The binder covers a surface made of a long loop, rich in aromatic and other nonpolar side chains, and the largely acidic helix that follows it. This surface belongs to a universal stress protein from Lentzea, possibly one domain of it.

Target: TALALAAHGKCPLVVVRGTAVPDGPIVVGVDGSPTSEAAIAFAFEAASRRGVPLIAAMAYQDFVVEGGYQSSRIVFDWAEVEADERRLLAERLAGREEKHPEVKVERVVLWDRAAPALLGLAARAQLLVVGSHGRGGFAGMLLGSTSRTLVYHSPCPLAIVRPS

Starting binder, an 84-residue minibinder: MSFEELKTEIQNGNAARVIELLDEAHKSGAYDSFSIKELIEIYSLAAQALDNDKNATDEEIKQFSKVMLALYKKIRRKQFHGGQ

This is the structural model for those sequences.
């Protein structure tokens, strides 16, 4: 299918690439940013309208790597880290789940970089949804690095949601 | 204790002192007043202080890891709840 783009200031940018898995879930990437919140809202509405499950995925490896100086002498209990990350994801989704009780939500937390994690899930999805920019502001760039990678490599159609 | 005061204390402290500073900051709720960027800077300075302390014991390293995990969790919570 030819790539099609619909770009407006307040509309999501939809990149039609790859093949939608029929009746497959919608996958949304979650990182807590303002554009991620808009992406969650969009994904819940889409899953509700289409009658399909939603997979809400959070990859958290990049935050540790990008957080500044690291020490190999510091050893975290990684099971405790993962449990806390699952709580964060659940808390972020609770309001939308309450508003859309008909949407079946699977929560996925992965020790991985965001793009590889989302690409893996997109292989079984009808739509991948992400915010235009991850952590950080809107400093003149239209797309963050994760979104750019997904534009080139997503195996299913991709919706990139900007903050409204 | 202000962010600048904590920053200075960490820069001048050994692992044991930094454990005390971070434990107190966590328990007192001081982190709530710091921005995400400031918390990441505190994390980085503390990690560097540990690496600079060649005399830190295995027990101190375990304790250091616990106070750093508490700080990590605070950073993650602020990132997911809008920094408030």
């Amino acid at each position: 299918t030819a790539l099609a783009l619909a770009a407006h200031g307040k509309c999501p940018l939809v990149v039609v690439r790859g093949t939608a898995v029929p009746d497959g879930p919608i996958v949304v990437g979650v990182d807590g940013s303002p554009t991620s919140e808009a992406a969650i809202a969009f994904a819940f509405e889409a899953a509700s309208r289409r009658g399909v499950p939603l997979i809400a995925a959070m990859a958290y490896q990049d935050f540790v790597v990008e957080g500044g100086y690291q020490s190999s002498r510091i050893v975290f209990d990684w099971a405790e880290v993962e449990a806390d990350e699952r709580r964060l994801l659940a808390e972020r989704l609770a309001g939308r789940e309450e508003k859309h009780p008909e949407v079946k939500v699977e929560r996925v937390v992965l020790w991985d970089r965001a793009a590889p994690a989302l690409l893996g899930l997109a292989a079984r999805a009808q739509l991948l949804v992400v915010g235009s920019h991850g952590r950080g502001g809107f400093a003149g760039m239209l797309l963050g690095s994760t979104s750019r990678t997904l534009v080139y490599h997503s195996p299913c159609p991709l919706a990139i949601v900007r903050p409204s | 204790m202000s962010f600048e005061e904590l920053k200075t204390e960490i820069q001048n402290g050994n692992a044991a002192r930094v454990i005390e500073l971070l434990d107190e900051a966590h328990k007192s709720g001081a982190y709530d007043s710091f921005s995400i960027k400031e918390l990441i800077e505190i994390y980085s300075l503390a990690a560097q202080a540990l690496d600079n302390d060649k005399n830190a014991t295995d027990e101190e390293i375990k304790q250091f890891s616990k106070v750093m995990l508490a700080l990590y969790k605070k950073i993650r919570r602020k990132q997911f709840h809008g920094g408030q």

The structures are models, and every effect on binding comes from calculation rather than experiment. The binder meets the target mainly through its helices 3 and 4. Each design mutates the current lead, initially the starting binder, and is compared with it.

What does L69F/Y72E do in helix 4?

Prediction: Affinity decreases. F69 adds contact with target V81, but E72 gives up the tyrosine's packing there and trades a hydrogen bond to target E85 for one to Y60. Binder K73 also loses its salt bridge. A carboxylate probably suits this greasy patch beside acidic residues poorly.

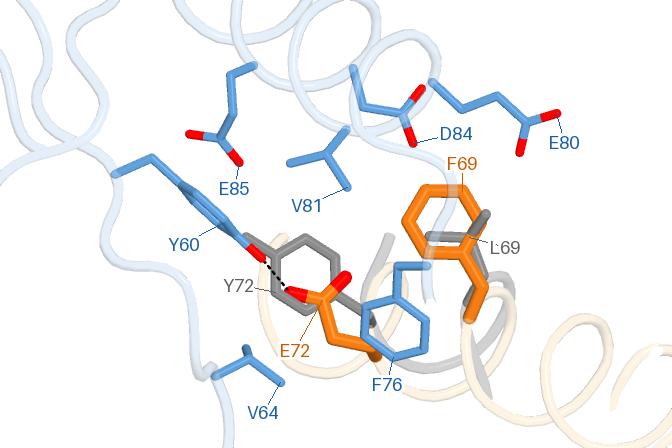
L69F/Y72E near target Y60, V64, F76, V81 and E85, with old side chains gray, new ones orange and target residues blue. Dashes in these pictures mark polar contacts in a single prediction; the description keeps to bonds found in a majority of the models.

How does I40R/H81I fare?

Prediction: Affinity increases, making this the current lead. R40, in helix 3, replaces packing against target G67 with glancing contacts to F63, E66 and G67. I81, in helix 4, drops a hydrogen bond to target E91 and only grazes R92. These faint contacts do not explain the gain.

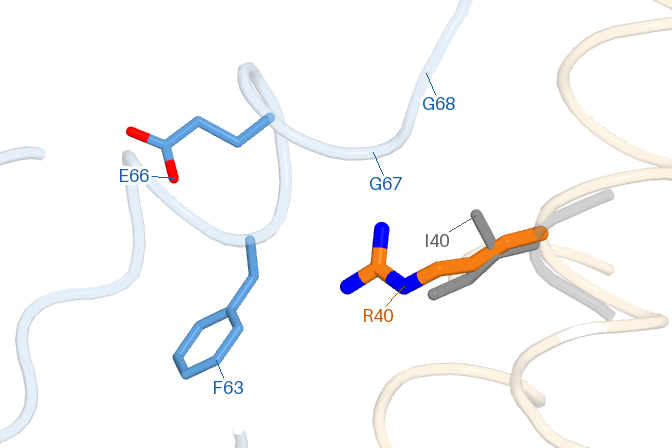
I40R beside target F63, E66 and G67.

What follows from A49S/S65N?

Prediction: Affinity is essentially unchanged, so the lead stays. Position 49 has no lasting target contact either way. In helix 4, N65 keeps serine's hydrogen bond to the target's V75 backbone, adds one to the R73 backbone and lies against I74, with no evident net benefit.

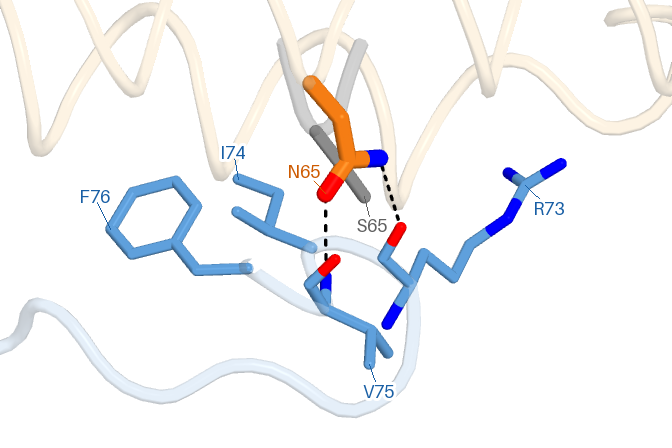
S65N along target R73 to F76.

What is the effect of L50Q/K73H/F80W?

Prediction: Affinity holds about level. Q50, in helix 3, loses leucine's hold on target R73 and I74, while H73 stays against target D84 but loses the salt bridge to E80. W80 occupies much the same site as phenylalanine and reaches target V30. Losses and gains may offset each other.

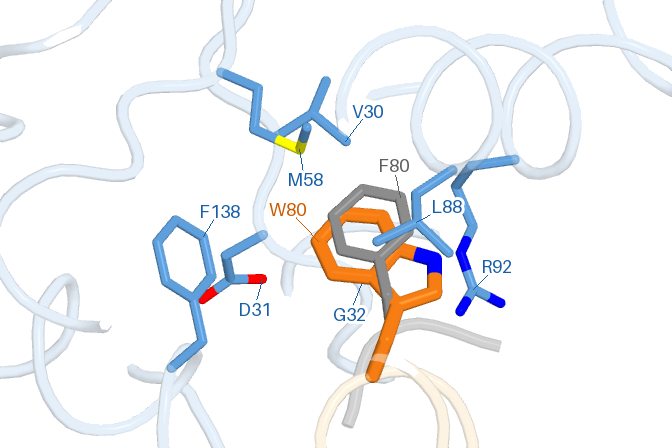
F80W among target V30, D31, G32, M58, L88 and R92.

What happens with S44T/S65G?

Prediction: Affinity decreases. T44, in helix 3, still touches target Y69 but no longer bonds to its backbone, and G65 has no hydroxyl to offer the V75 backbone. Losing both links to the loop is a plausible cause, and glycine may also loosen helix 4.

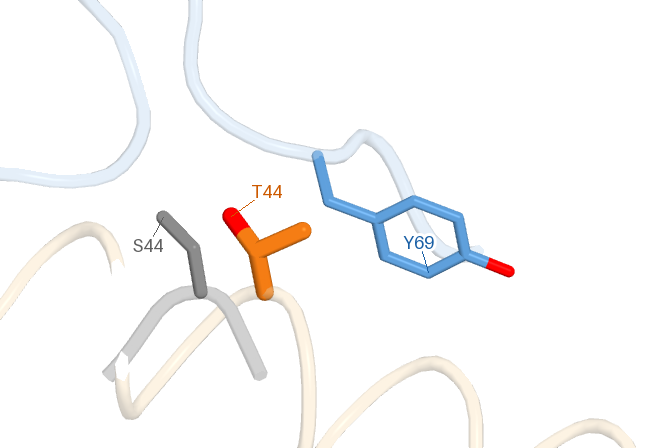
S44T beside target Y69, with the old binder overlaid on the new pose.

What does R77K/Q79M do near the end of helix 4?

Prediction: Affinity increases, and this becomes the current lead. The contacts hardly suggest it: K77 loses arginine's packing on target L88 and its salt bridge to E91, and sits near the like-charged R87. M79 stays against target F63 while a backbone hydrogen bond to R135 disappears. Methionine may suit the aromatic ring better than glutamine, though the two mutations are not separated.

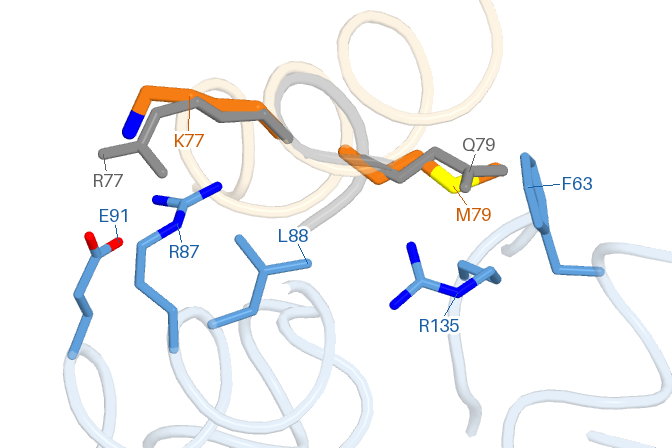
R77K/Q79M near target F63, R87, L88, E91 and R135.

How does K73T/M79D compare?

Prediction: There is little change in affinity. T73 exchanges the salt bridge to target E80 for a hydrogen bond to D84. D79 remains against target F63 and gains a salt bridge and backbone hydrogen bond to R135, which may compensate.

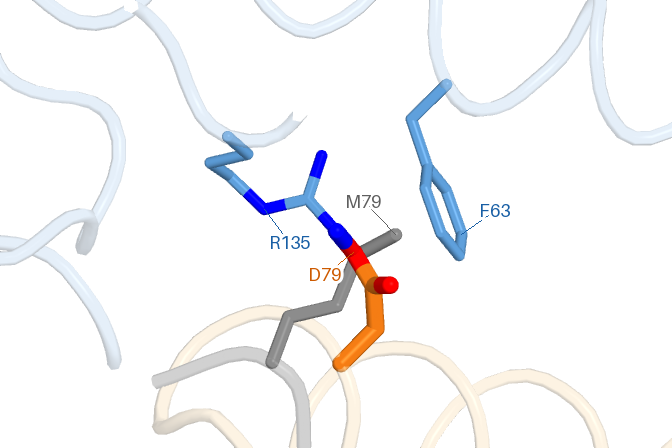
M79D beside target F63 and R135.

What about K73M/M79K at the same positions?

Prediction: Affinity decreases sharply. M73 touches target D84 but offers the acidic helix neither charge nor a good hydrogen-bonding group. K79 leaves target F63 and, despite a backbone hydrogen bond to R135, brings positive charge toward that arginine. Either mismatch could contribute.

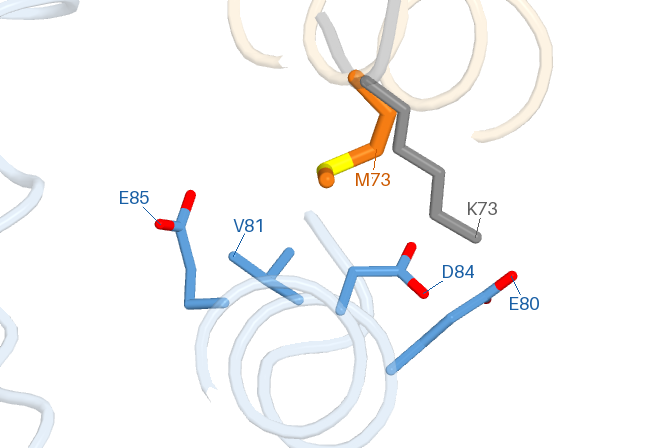
K73M facing target E80, V81, D84 and E85.

Where does Y43V/S44T/S65V lead?

Prediction: To a large decrease in affinity. V43, in helix 3, meets target G68 and Y69 in place of F76. T44 and V65 lose the serines' hydrogen bonds to the target backbone, though V65 rests against I74 and F76. Binder A47, Q48 and D51 also lose contacts with target Y69, suggesting a broadly weakened grip on the loop.

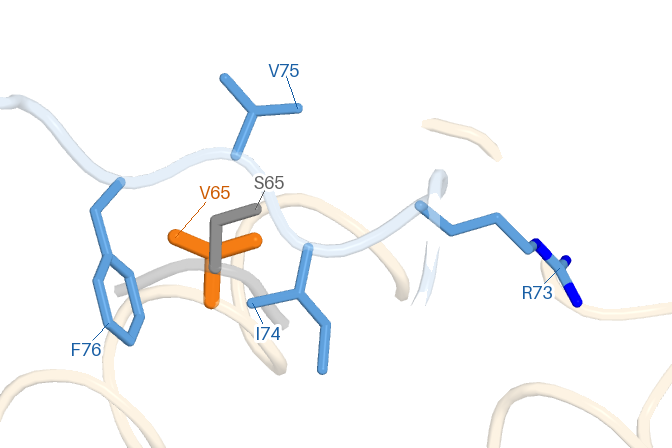
S65V along target R73 to F76.

What does R40K/K73D bring?

Prediction: Affinity decreases greatly. The binder shifts, and neither new residue keeps a stable contact. R40 had settled against target F63, and K73 had paired with E80 and touched D84. An aspartate facing those two acids is probably repelled.

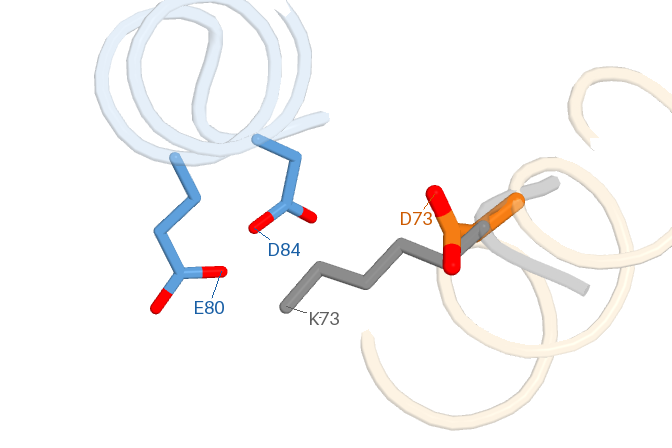
K73D near target E80 and D84.

How does I36V/K77R/F80I fare?

Prediction: Affinity increases, giving a new current lead. Position 36, in helix 3, has no persistent target contact before or after. R77 regains packing on target L88 and the salt bridge to E91, a likely benefit. I80 keeps phenylalanine's contacts with target D31, M58, L88 and R92, losing only G32, and binder I81 now lies against target E91 and R92.

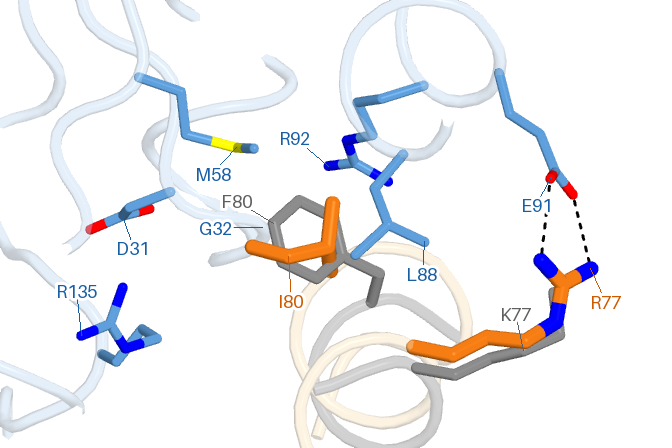
K77R/F80I among target D31, M58, L88, E91 and R92.

What if M79Q/I80F/I81H restores three starting residues?

Prediction: Affinity decreases. Q79 keeps target F63 but loses the packing that methionine now makes with R135. F80 regains target G32 and a backbone hydrogen bond to R92, and H81 swaps packing on E91 and R92 for a hydrogen bond to E91. Aliphatic side chains seem to suit this stretch better as a group, even at the cost of hydrogen bonds.

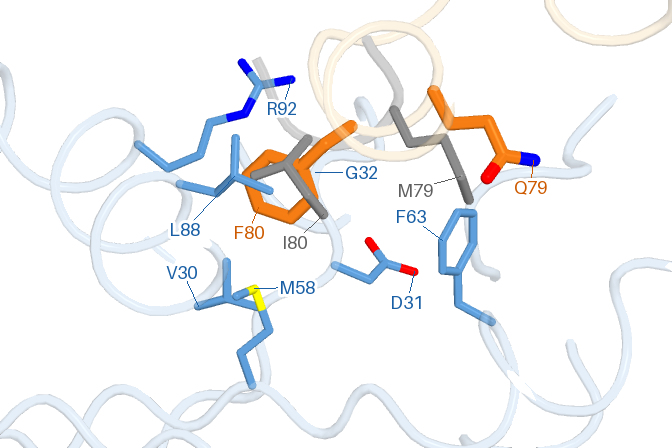
M79Q/I80F near target D31, G32, M58, F63, L88 and R92.

What is the result of R40K/I81H?

Prediction: A decrease in affinity. K40 lies against target F63 as arginine does. H81 touches and hydrogen-bonds to target E91 but loses R92. That lost packing may matter, although the lysine cannot be excluded as a cause.

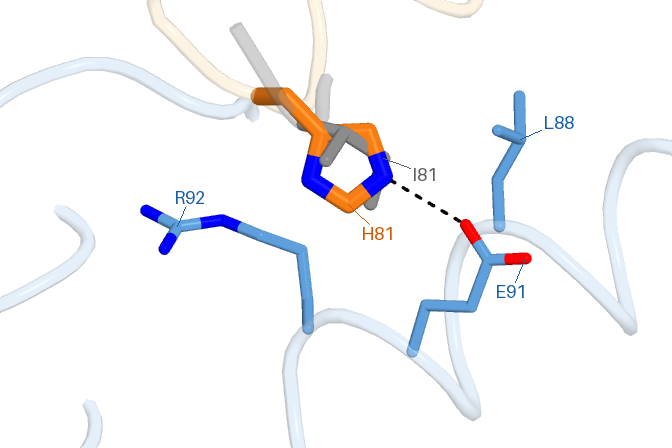
I81H beside target L88, E91 and R92.

How does the binder respond to Y43V/R76Y?

Prediction: Affinity decreases steeply, and the binder moves on the target. V43 loses target F76 and only brushes G67 and G68. In helix 4, Y76 keeps target F63 and meets D62 and E66, but forfeits arginine's salt bridge to E85. Both designs with V43 fare much worse, hinting that the tyrosine is an anchor, though it is never changed alone.

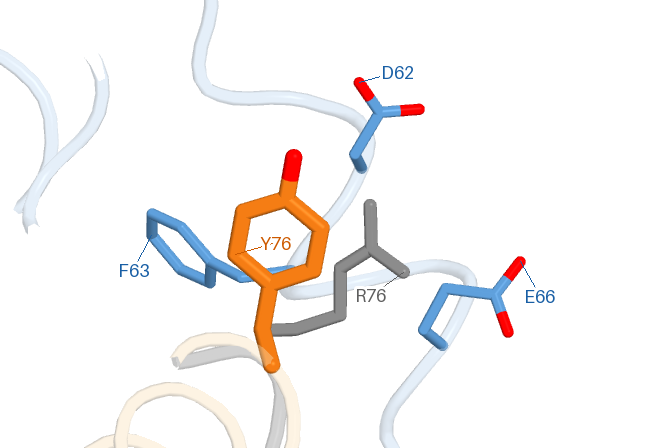
R76Y near target D62, F63 and E66, with the old binder overlaid on the new pose.

What comes of S65G/I81H?

Prediction: Affinity decreases. G65 loses the hydrogen bond to the target's V75 backbone and scarcely reaches I74 and F76, while H81 again bonds to E91 and leaves R92. Each mutation has appeared in an earlier decline, so both are suspect.

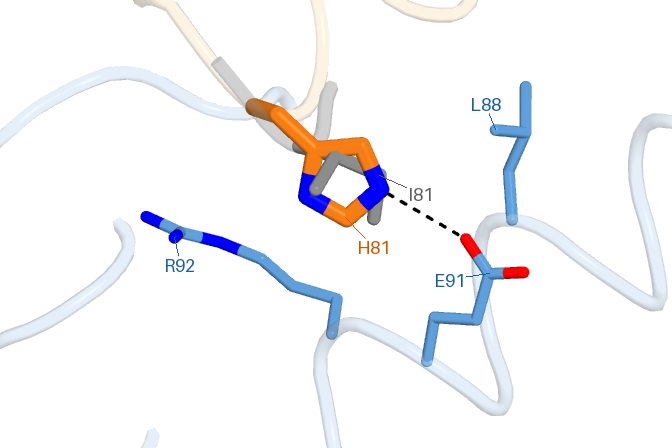
I81H near target E91 and R92.

What does S65P/R77H do?

Prediction: Affinity stays about the same, and the lead is kept. P65 replaces the hydrogen bond to target V75 with packing on I74 and V75. H77 keeps target L88 without the salt bridge to E91. New hydrogen bonds from binder M79 and Q84, involving backbone atoms, reach target R135 and may help cover the losses.

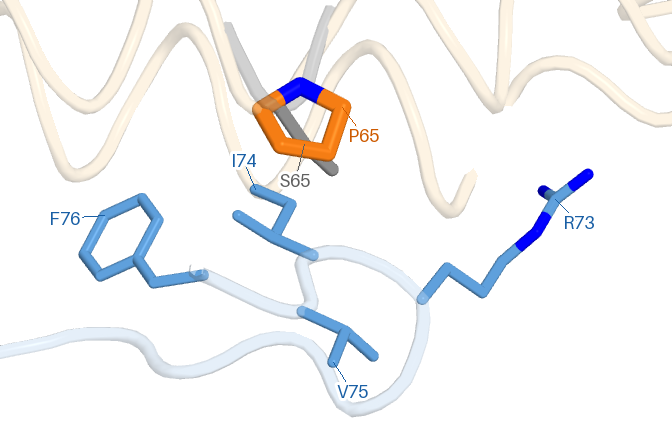
S65P along target R73 to F76.

The best design overall is the lead reached with I36V/K77R/F80I. It differs from the start by I36V/I40R/Q79M/F80I/H81I, has far higher predicted affinity, and its interface is modelled with confidence.

Final binder: MSFEELKTEIQNGNAARVIELLDEAHKSGAYDSFSVKELREIYSLAAQALDNDKNATDEEIKQFSKVMLALYKKIRRKMIIGGQ

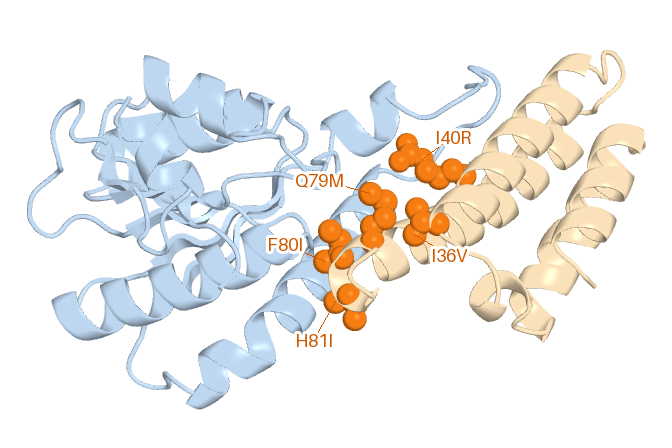
The final complex, with the target pale blue, the binder pale orange and side chains that differ from the start as orange spheres.

The predictions favor a binder that grips both the target's loop and its acidic helix, although every mutation was tried in combination, so individual preferences are inferences. On the loop, they favor aromatic binder residues Y43 and Y72 against target F76, and S44 and D51 hydrogen-bonding to target Y69. Binder position 65 accepts serine, asparagine or proline, whereas designs with glycine or valine fare worse.

Along the acidic helix, the predictions favor binder K73, R76 and R77 paired with target E80, E85 and E91, though histidine or threonine at 73 and lysine or histidine at 77 are tolerated. They also favor binder R40 and M79 against target F63, with aspartate a possible alternative at 79, and isoleucines at 80 and 81 around target L88, E91 and R92.

The binder changes to avoid, by these predictions, are acids at 72 or 73, methionine at 73 combined with lysine at 79, valine at 43, threonine at 44, tyrosine at 76, lysine at 40 and histidine at 81.